# Minibinder design against a Streptomyces SUKH-4 immunity protein

A tryptophan ends the chain of the target, a SUKH-4 immunity protein from Streptomyces. It lies just beyond a glutamate-rich helix, and together with nearby loops these formed the site for a 68-residue minibinder. All structures here were computed, so every effect on binding is a prediction rather than a measurement.

Target sequence: MKYSVSADDIINLFGVQGIVFFPREEPGDASDKSPSIHFLHEVGLPHDDVFLSRIDATDPGQDSVLLGETLTRQQRPYPPAAEKWLVLGYFLDSILALDPANGQVYAFPEGTNRHLLMHRNVESLVHALCALQNFQLARESVEDKDAFAEEMRSKIERFDDNPFADPISEWNIIYEEIIEGTW

Starting binder: MSEDLERRAKVFKKRLEEAPTDRDRLLRGQRFFKILSKEEIREVIRANPEIPEEYPVVRAYLKKIGML

Here is the predicted structure of the unmutated complex.
Amino acid sequence: MKYSVSADDIINLFGVQGIVFFPREEPGDASDKSPSIHFLHEVGLPHDDVFLSRIDATDPGQDSVLLGETLTRQQRPYPPAAEKWLVLGYFLDSILALDPANGQVYAFPEGTNRHLLMHRNVESLVHALCALQNFQLARESVEDKDAFAEEMRSKIERFDDNPFADPISEWNIIYEEIIEGTW
Amino acid sequence: MSEDLERRAKVFKKRLEEAPTDRDRLLRGQRFFKILSKEEIREVIRANPEIPEEYPVVRAYLKKIGML
């Protein structure tokens, strides 16, 4: 299967220590239920200061983390249907969780009881993180930084309508900070 | 301090006021200072001493990176 982002793309952008894989535990069943699970097994996730993957490459025995347990430890409410969603990591100040039934990625921002659909699948998340990293690595060498940032946003939006749809999305905050020169 | 840096520092202060938690304030501070040179950081702090005074998590970060 060919994805928009490969493991090599992540390694080139984040370094060999900046990619985390999800090992297969049971052949067949998980890959049949969610394209996002298949993506995690085939490609993986970035890991850096923008997106802190819950999978720590230095801890090979790390198990899946459920959203309900995570938010309960933080004394935060969550919808009952999301109890067994899988925590992917922290995107800035938001917990990102995967609904394994449909592969959708939701964000749970700190400081609010709201949550939002942020990415239609994990491929979209990783594509967007790669677009942001490419922007960050190249921004000092481009003449028109505003146009370059708009190009990055357009790449993300063309792939997935969700990241910028909700005003509380970290993607809207990131873009505003970039345009205003505070990131 | 340049006019551009002065403008960006004013916007940054607004972002710190808008942050819902100390963790978000810390992350915003780390992001802003990451794109500045050491000289620029010193200029911003000299012109805006209320930033480390009013935001302990930002003050701690600035101390950690040797800017205070």

Each design was made from, and compared with, the best one so far, called the incumbent. Substitutions always refer to the binder.

## 1. I35S

I35S was predicted to impair binding. In the starting design, I35 on binder helix 2 packed against the target's T182 and W183. With serine there, the binder could not be placed with confidence. A small polar side chain probably covered this terminal patch poorly.

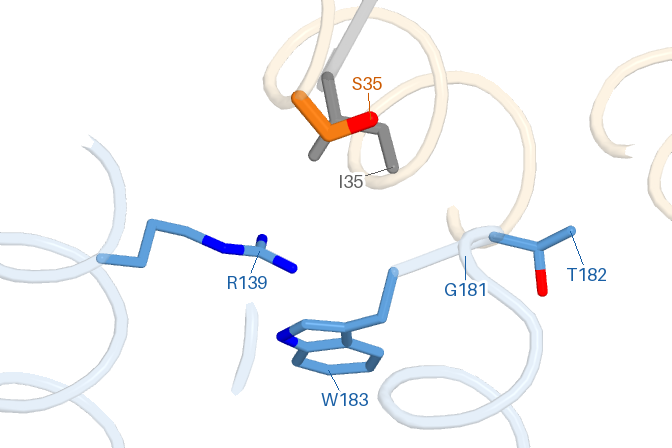
I35S near target T182 and W183, with the old side chain in gray, the new one in orange and target residues in blue. The close-ups each come from a single predicted structure, whose polar contacts are dashed; the text follows the consensus of the predictions, so the two can differ.

## 2. F12L+R15V+L27M+R31W

With F12L+R15V+L27M+R31W, predicted affinity fell sharply. On helix 1, F12 had only grazed target T182, while R15 formed salt bridges with E176 and E180. On helix 2, L27 had rested on target L92 and D93, and R31 had paired with E177 while lying against L92 and W183. No reliable pose emerged. Removing two positive charges from an acidic site was a plausible cause, though no substitution was isolated.

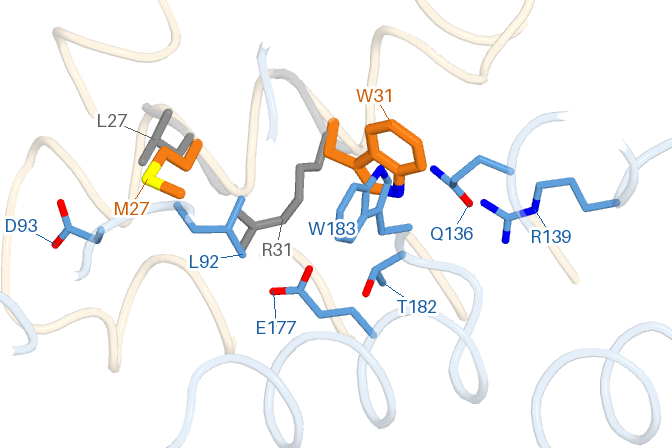
R31W and L27M overlaid on the incumbent's pose, near target L92, D93, E177 and W183.

## 3. R15K+R23H+R31A+F32L

R15K+R23H+R31A+F32L was predicted to impair binding severely. Besides altering R15 and R31, it replaced helix 2's R23, which had paired with target D93 and hydrogen-bonded to the L92 backbone, and F32, which had packed on T182. The binding mode became uncertain. Lysine keeps its charge, but histidine is mostly neutral and alanine has little reach, so several contacts may have weakened together.

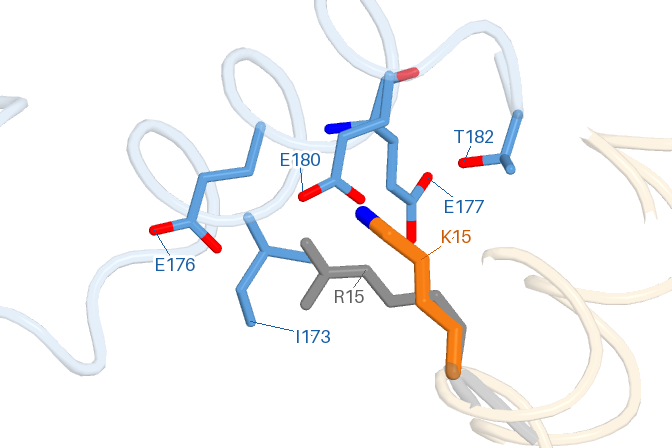
R15K overlaid on the incumbent's pose, near target E176, E177 and E180.

## 4. R7A

R7A alone caused a large fall in predicted affinity. R7, on helix 1, had donated a hydrogen bond to the backbone of target E180. Alanine's side chain cannot do this, and the variant had no dependable pose, suggesting that the bond helped anchor helix 1.

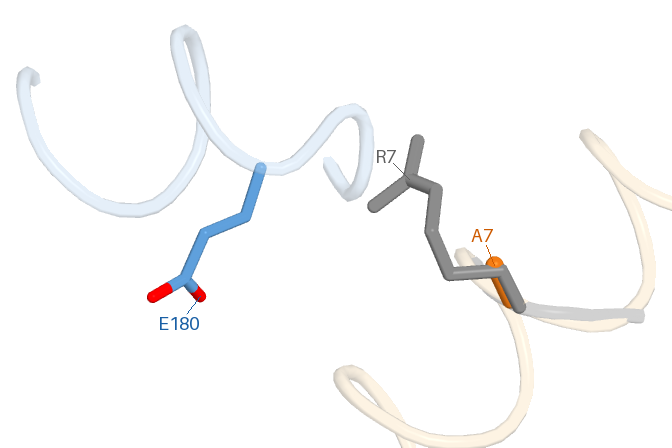
R7A overlaid on the incumbent's pose, beside target E180.

## 5. R15T+T21K+D24H+L27K

Predicted affinity fell steeply with R15T+T21K+D24H+L27K. T21, in the binder loop before helix 2, had touched target E110, and D24 on helix 2 had sat against D93 despite their like charges. Removing that repulsion and adding lysines might seem to suit an acidic surface, yet the complex was not modelled confidently. Losing R15's salt bridges or L27's nonpolar packing may have outweighed any benefit.

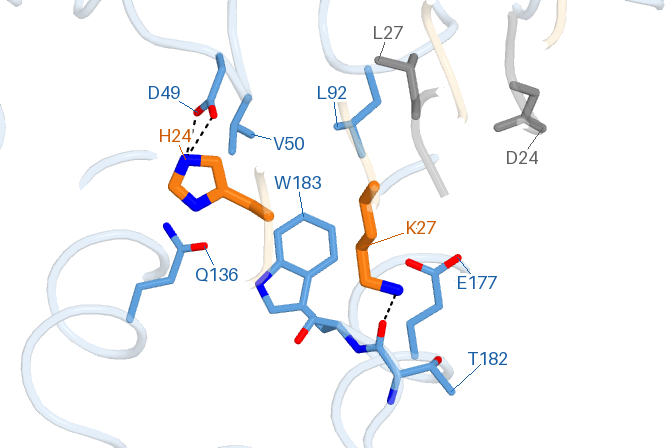
L27K and D24H, with target residues including D49, V50, L92 and W183.

## 6. I35R

I35R was predicted to impair binding greatly. Isoleucine's packing on target T182 and W183 gave way to an unresolved binding mode. Although much of the site is acidic, a long charged side chain apparently did not suit this patch, which lies near the target's own R139.

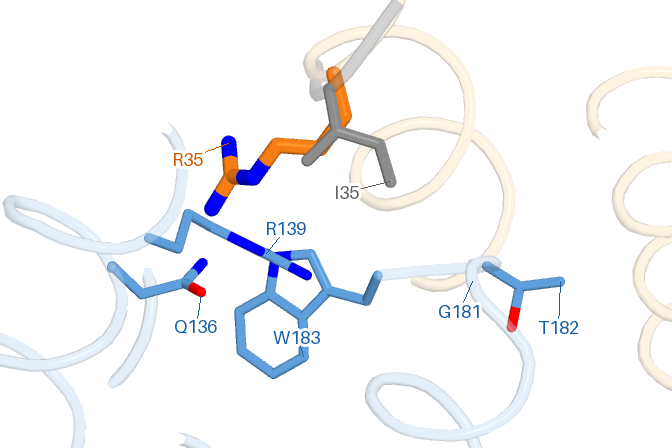
I35R overlaid on the incumbent's pose, near target R139, T182 and W183.

## 7. I35V

I35V also brought a large fall in predicted affinity. Valine is just one carbon smaller than isoleucine, yet no trustworthy pose remained. Packing on target T182 and W183 seemed to need isoleucine's particular reach and shape. The contacts did not explain why valine fared worse than serine.

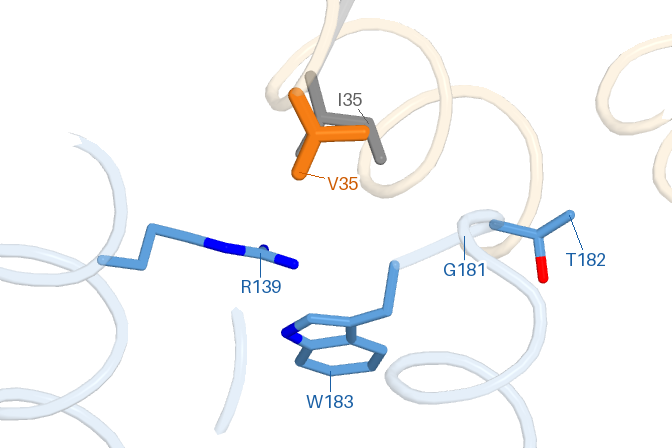
I35V near target R139, G181, T182 and W183.

## 8. V11I+R23E+D24E+R31W

V11I+R23E+D24E+R31W was predicted to impair binding heavily. V11 on helix 1 had packed against target E180 and T182, and isoleucine added bulk there. R23E reversed the charge facing target D93, D24E kept another acid beside it, and R31W removed E177's partner. The pose was uncertain, and repulsion was only one possible cause.

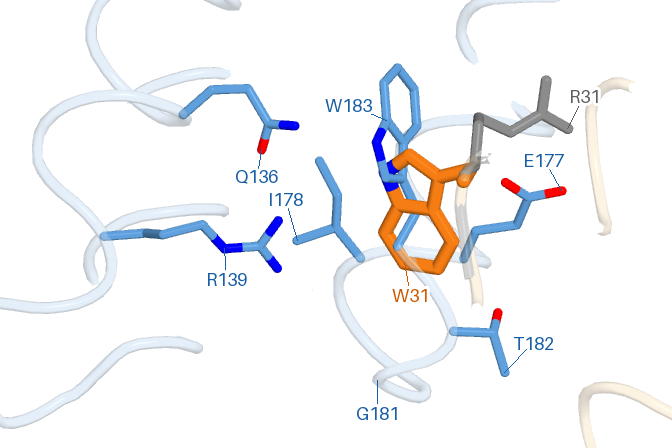
R31W overlaid on the incumbent's pose, near target R139, E177 and W183.

## 9. V11L+D24N+R28E+I35Y

For V11L+D24N+R28E+I35Y, predicted affinity fell far below the incumbent's. D24N neutralized the charge beside target D93, but R28E put an acid on helix 2 where arginine had brushed E177. Positions 11 and 35, both against T182, grew larger. Without a credible pose, crowding and repulsion could not be told apart.

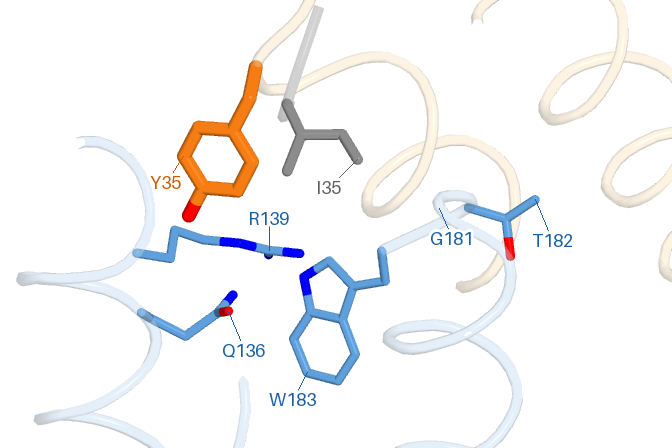
I35Y overlaid on the incumbent's pose, near target R139, T182 and W183.

## 10. R7K

R7K was predicted to impair binding. The hydrogen bond to the backbone of target E180 disappeared, and lysine found no lasting contact in its place. Taken with R7A, this suggested that charge alone was insufficient and that arginine's longer, forked end mattered.

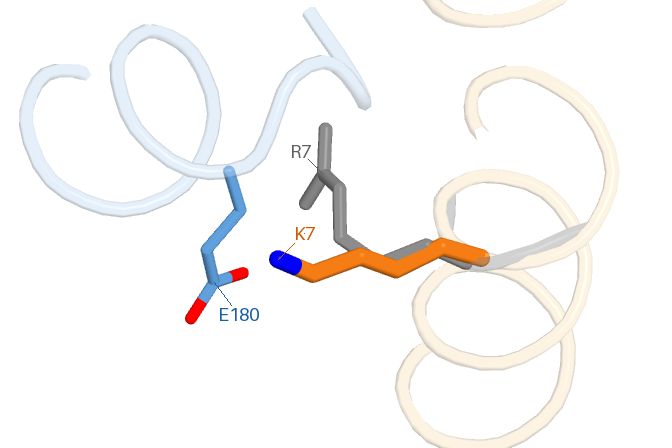
R7K beside target E180.

## 11. V11A

V11A was predicted to improve binding, and this design became the incumbent. Valine had touched target E180 and T182, whereas alanine touched only E180. Meanwhile, binder R15 gained packing against E177. The smaller side chain may have let helix 1 settle closer to the acidic helix.

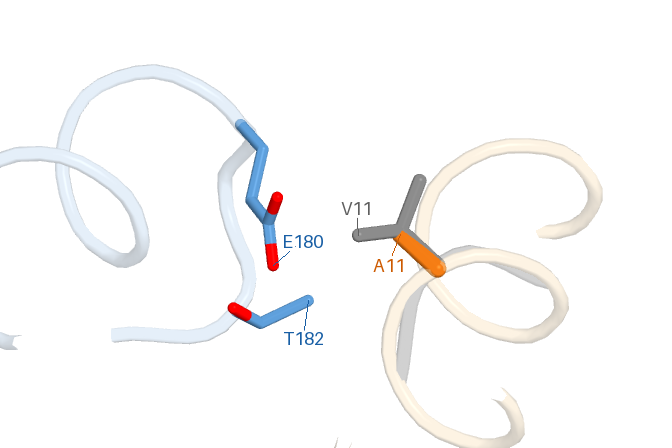
V11A beside target E180 and T182.

## 12. A11F

Predicted affinity fell sharply with A11F. Where alanine had met only target E180, phenylalanine spread across E176, E177, E180 and T182. Binder R7 gained a salt bridge to E180 and I35 gained packing on T182, but R15 lost both its bridge to E180 and its packing on E177. The ring probably displaced R15, so the broader contact was a poor trade. Alanine stayed.

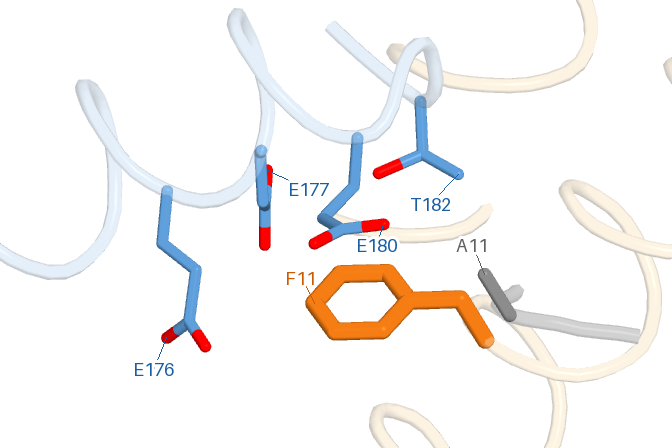
A11F among target E176, E177, E180 and T182.

## 13. E3K+P20L+R28K+I45V

E3K+P20L+R28K+I45V was predicted to improve binding greatly, and all four substitutions joined V11A in the new incumbent. In the binder loop, P20 had only skimmed target E110 and G111, whereas leucine packed on G111. K28 formed a salt bridge with E177, which arginine had hardly reached. Positions 3 (helix 1) and 45 (helix 3) had no persistent target contact before or after.

Other binder residues changed partners. R15 added a salt bridge to E177, T21 hydrogen-bonded to D93, and R23 lost a bridge to E110. R31 left E177 and hydrogen-bonded to the D49 backbone. Better-distributed charge pairing may have helped, but no single substitution could be credited.

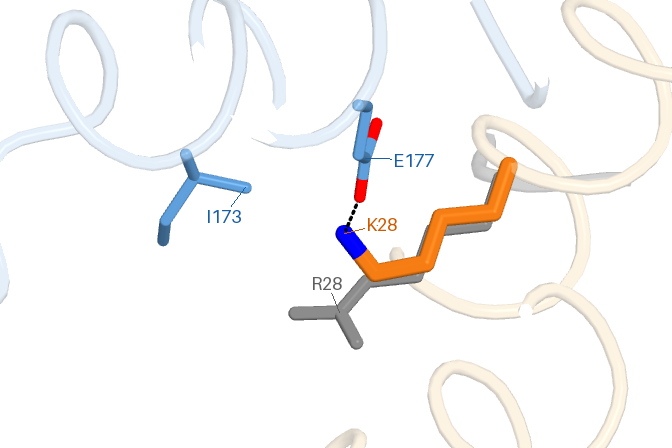
R28K beside target I173 and E177.

## 14. R7M+R8I+L20K+T21R

R7M+R8I+L20K+T21R was predicted to impair binding severely. R7 and R8 on helix 1 had hydrogen-bonded to the backbones of target E180 and G181, which methionine and isoleucine side chains cannot do. The loop substitutions replaced the residues packing on G111 and bonding to D93. No convincing pose was found. Given the earlier results at position 7, losing that arginine probably contributed.

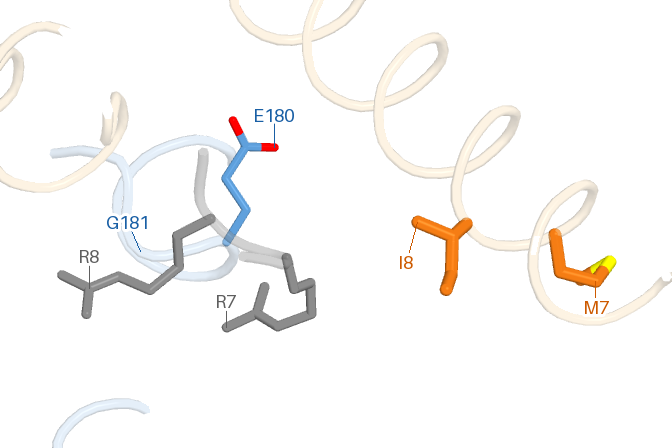
R8I and R7M overlaid on the incumbent's pose, near target E180 and G181.

## 15. R15S

R15S produced a large fall in predicted affinity, and the incumbent stood. R15 had formed salt bridges with target E176, E177 and E180, whereas serine made no sustained contact. Binder R31 returned to E177, giving up its salt bridge and hydrogen bond with D49. Leaving the glutamate cluster without R15 thus seemed to disturb helix 2's contacts too.

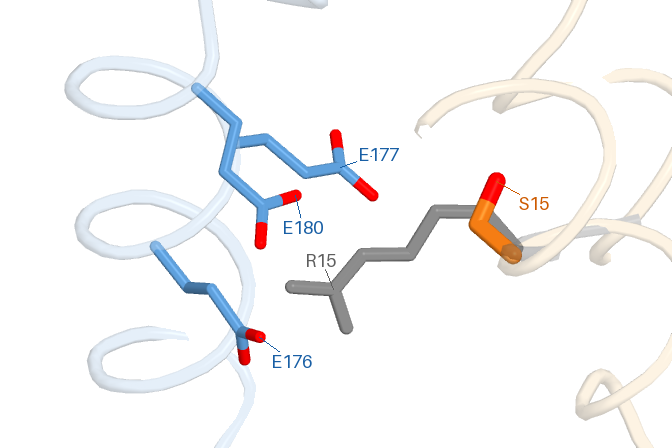
R15S facing target E176, E177 and E180.

## What the target wants

The best design overall was design 13, carrying E3K+V11A+P20L+R28K+I45V. Its predicted affinity was far above the starting binder's, and its interface was modelled with confidence.

Final binder: MSKDLERRAKAFKKRLEEALTDRDRLLKGQRFFKILSKEEIREVVRANPEIPEEYPVVRAYLKKIGML

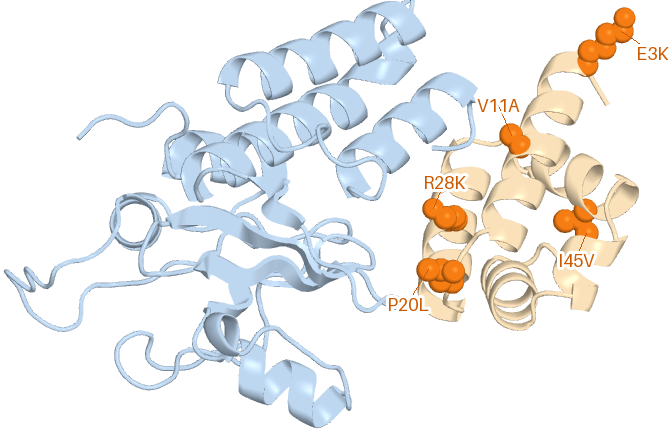
The final complex, with the target in pale blue, the binder in pale orange and side chains that differ from the start as orange spheres.

Single substitutions gave the clearest guidance. The predictions favored arginine at binder position 15 for the target's E176, E177 and E180, arginine at 7 for the E180 backbone, a small alanine at 11, and isoleucine at 35 against T182 and W183.

Other preferences rested on contacts and combined substitutions. Binder R8 bonded to the G181 backbone, while R23, K28 and R31 paired with target D93, E177 and D49, respectively. Binder T21 offered a hydrogen bond to D93, and nonpolar L20, L27 and F32 covered G111, L92 and T182.

The predictions argued against bulk at 11, removing the charge at 15, and even conservative swaps such as R7K and I35V. Acids at 23 or 28 also looked unpromising, though neither was tested alone.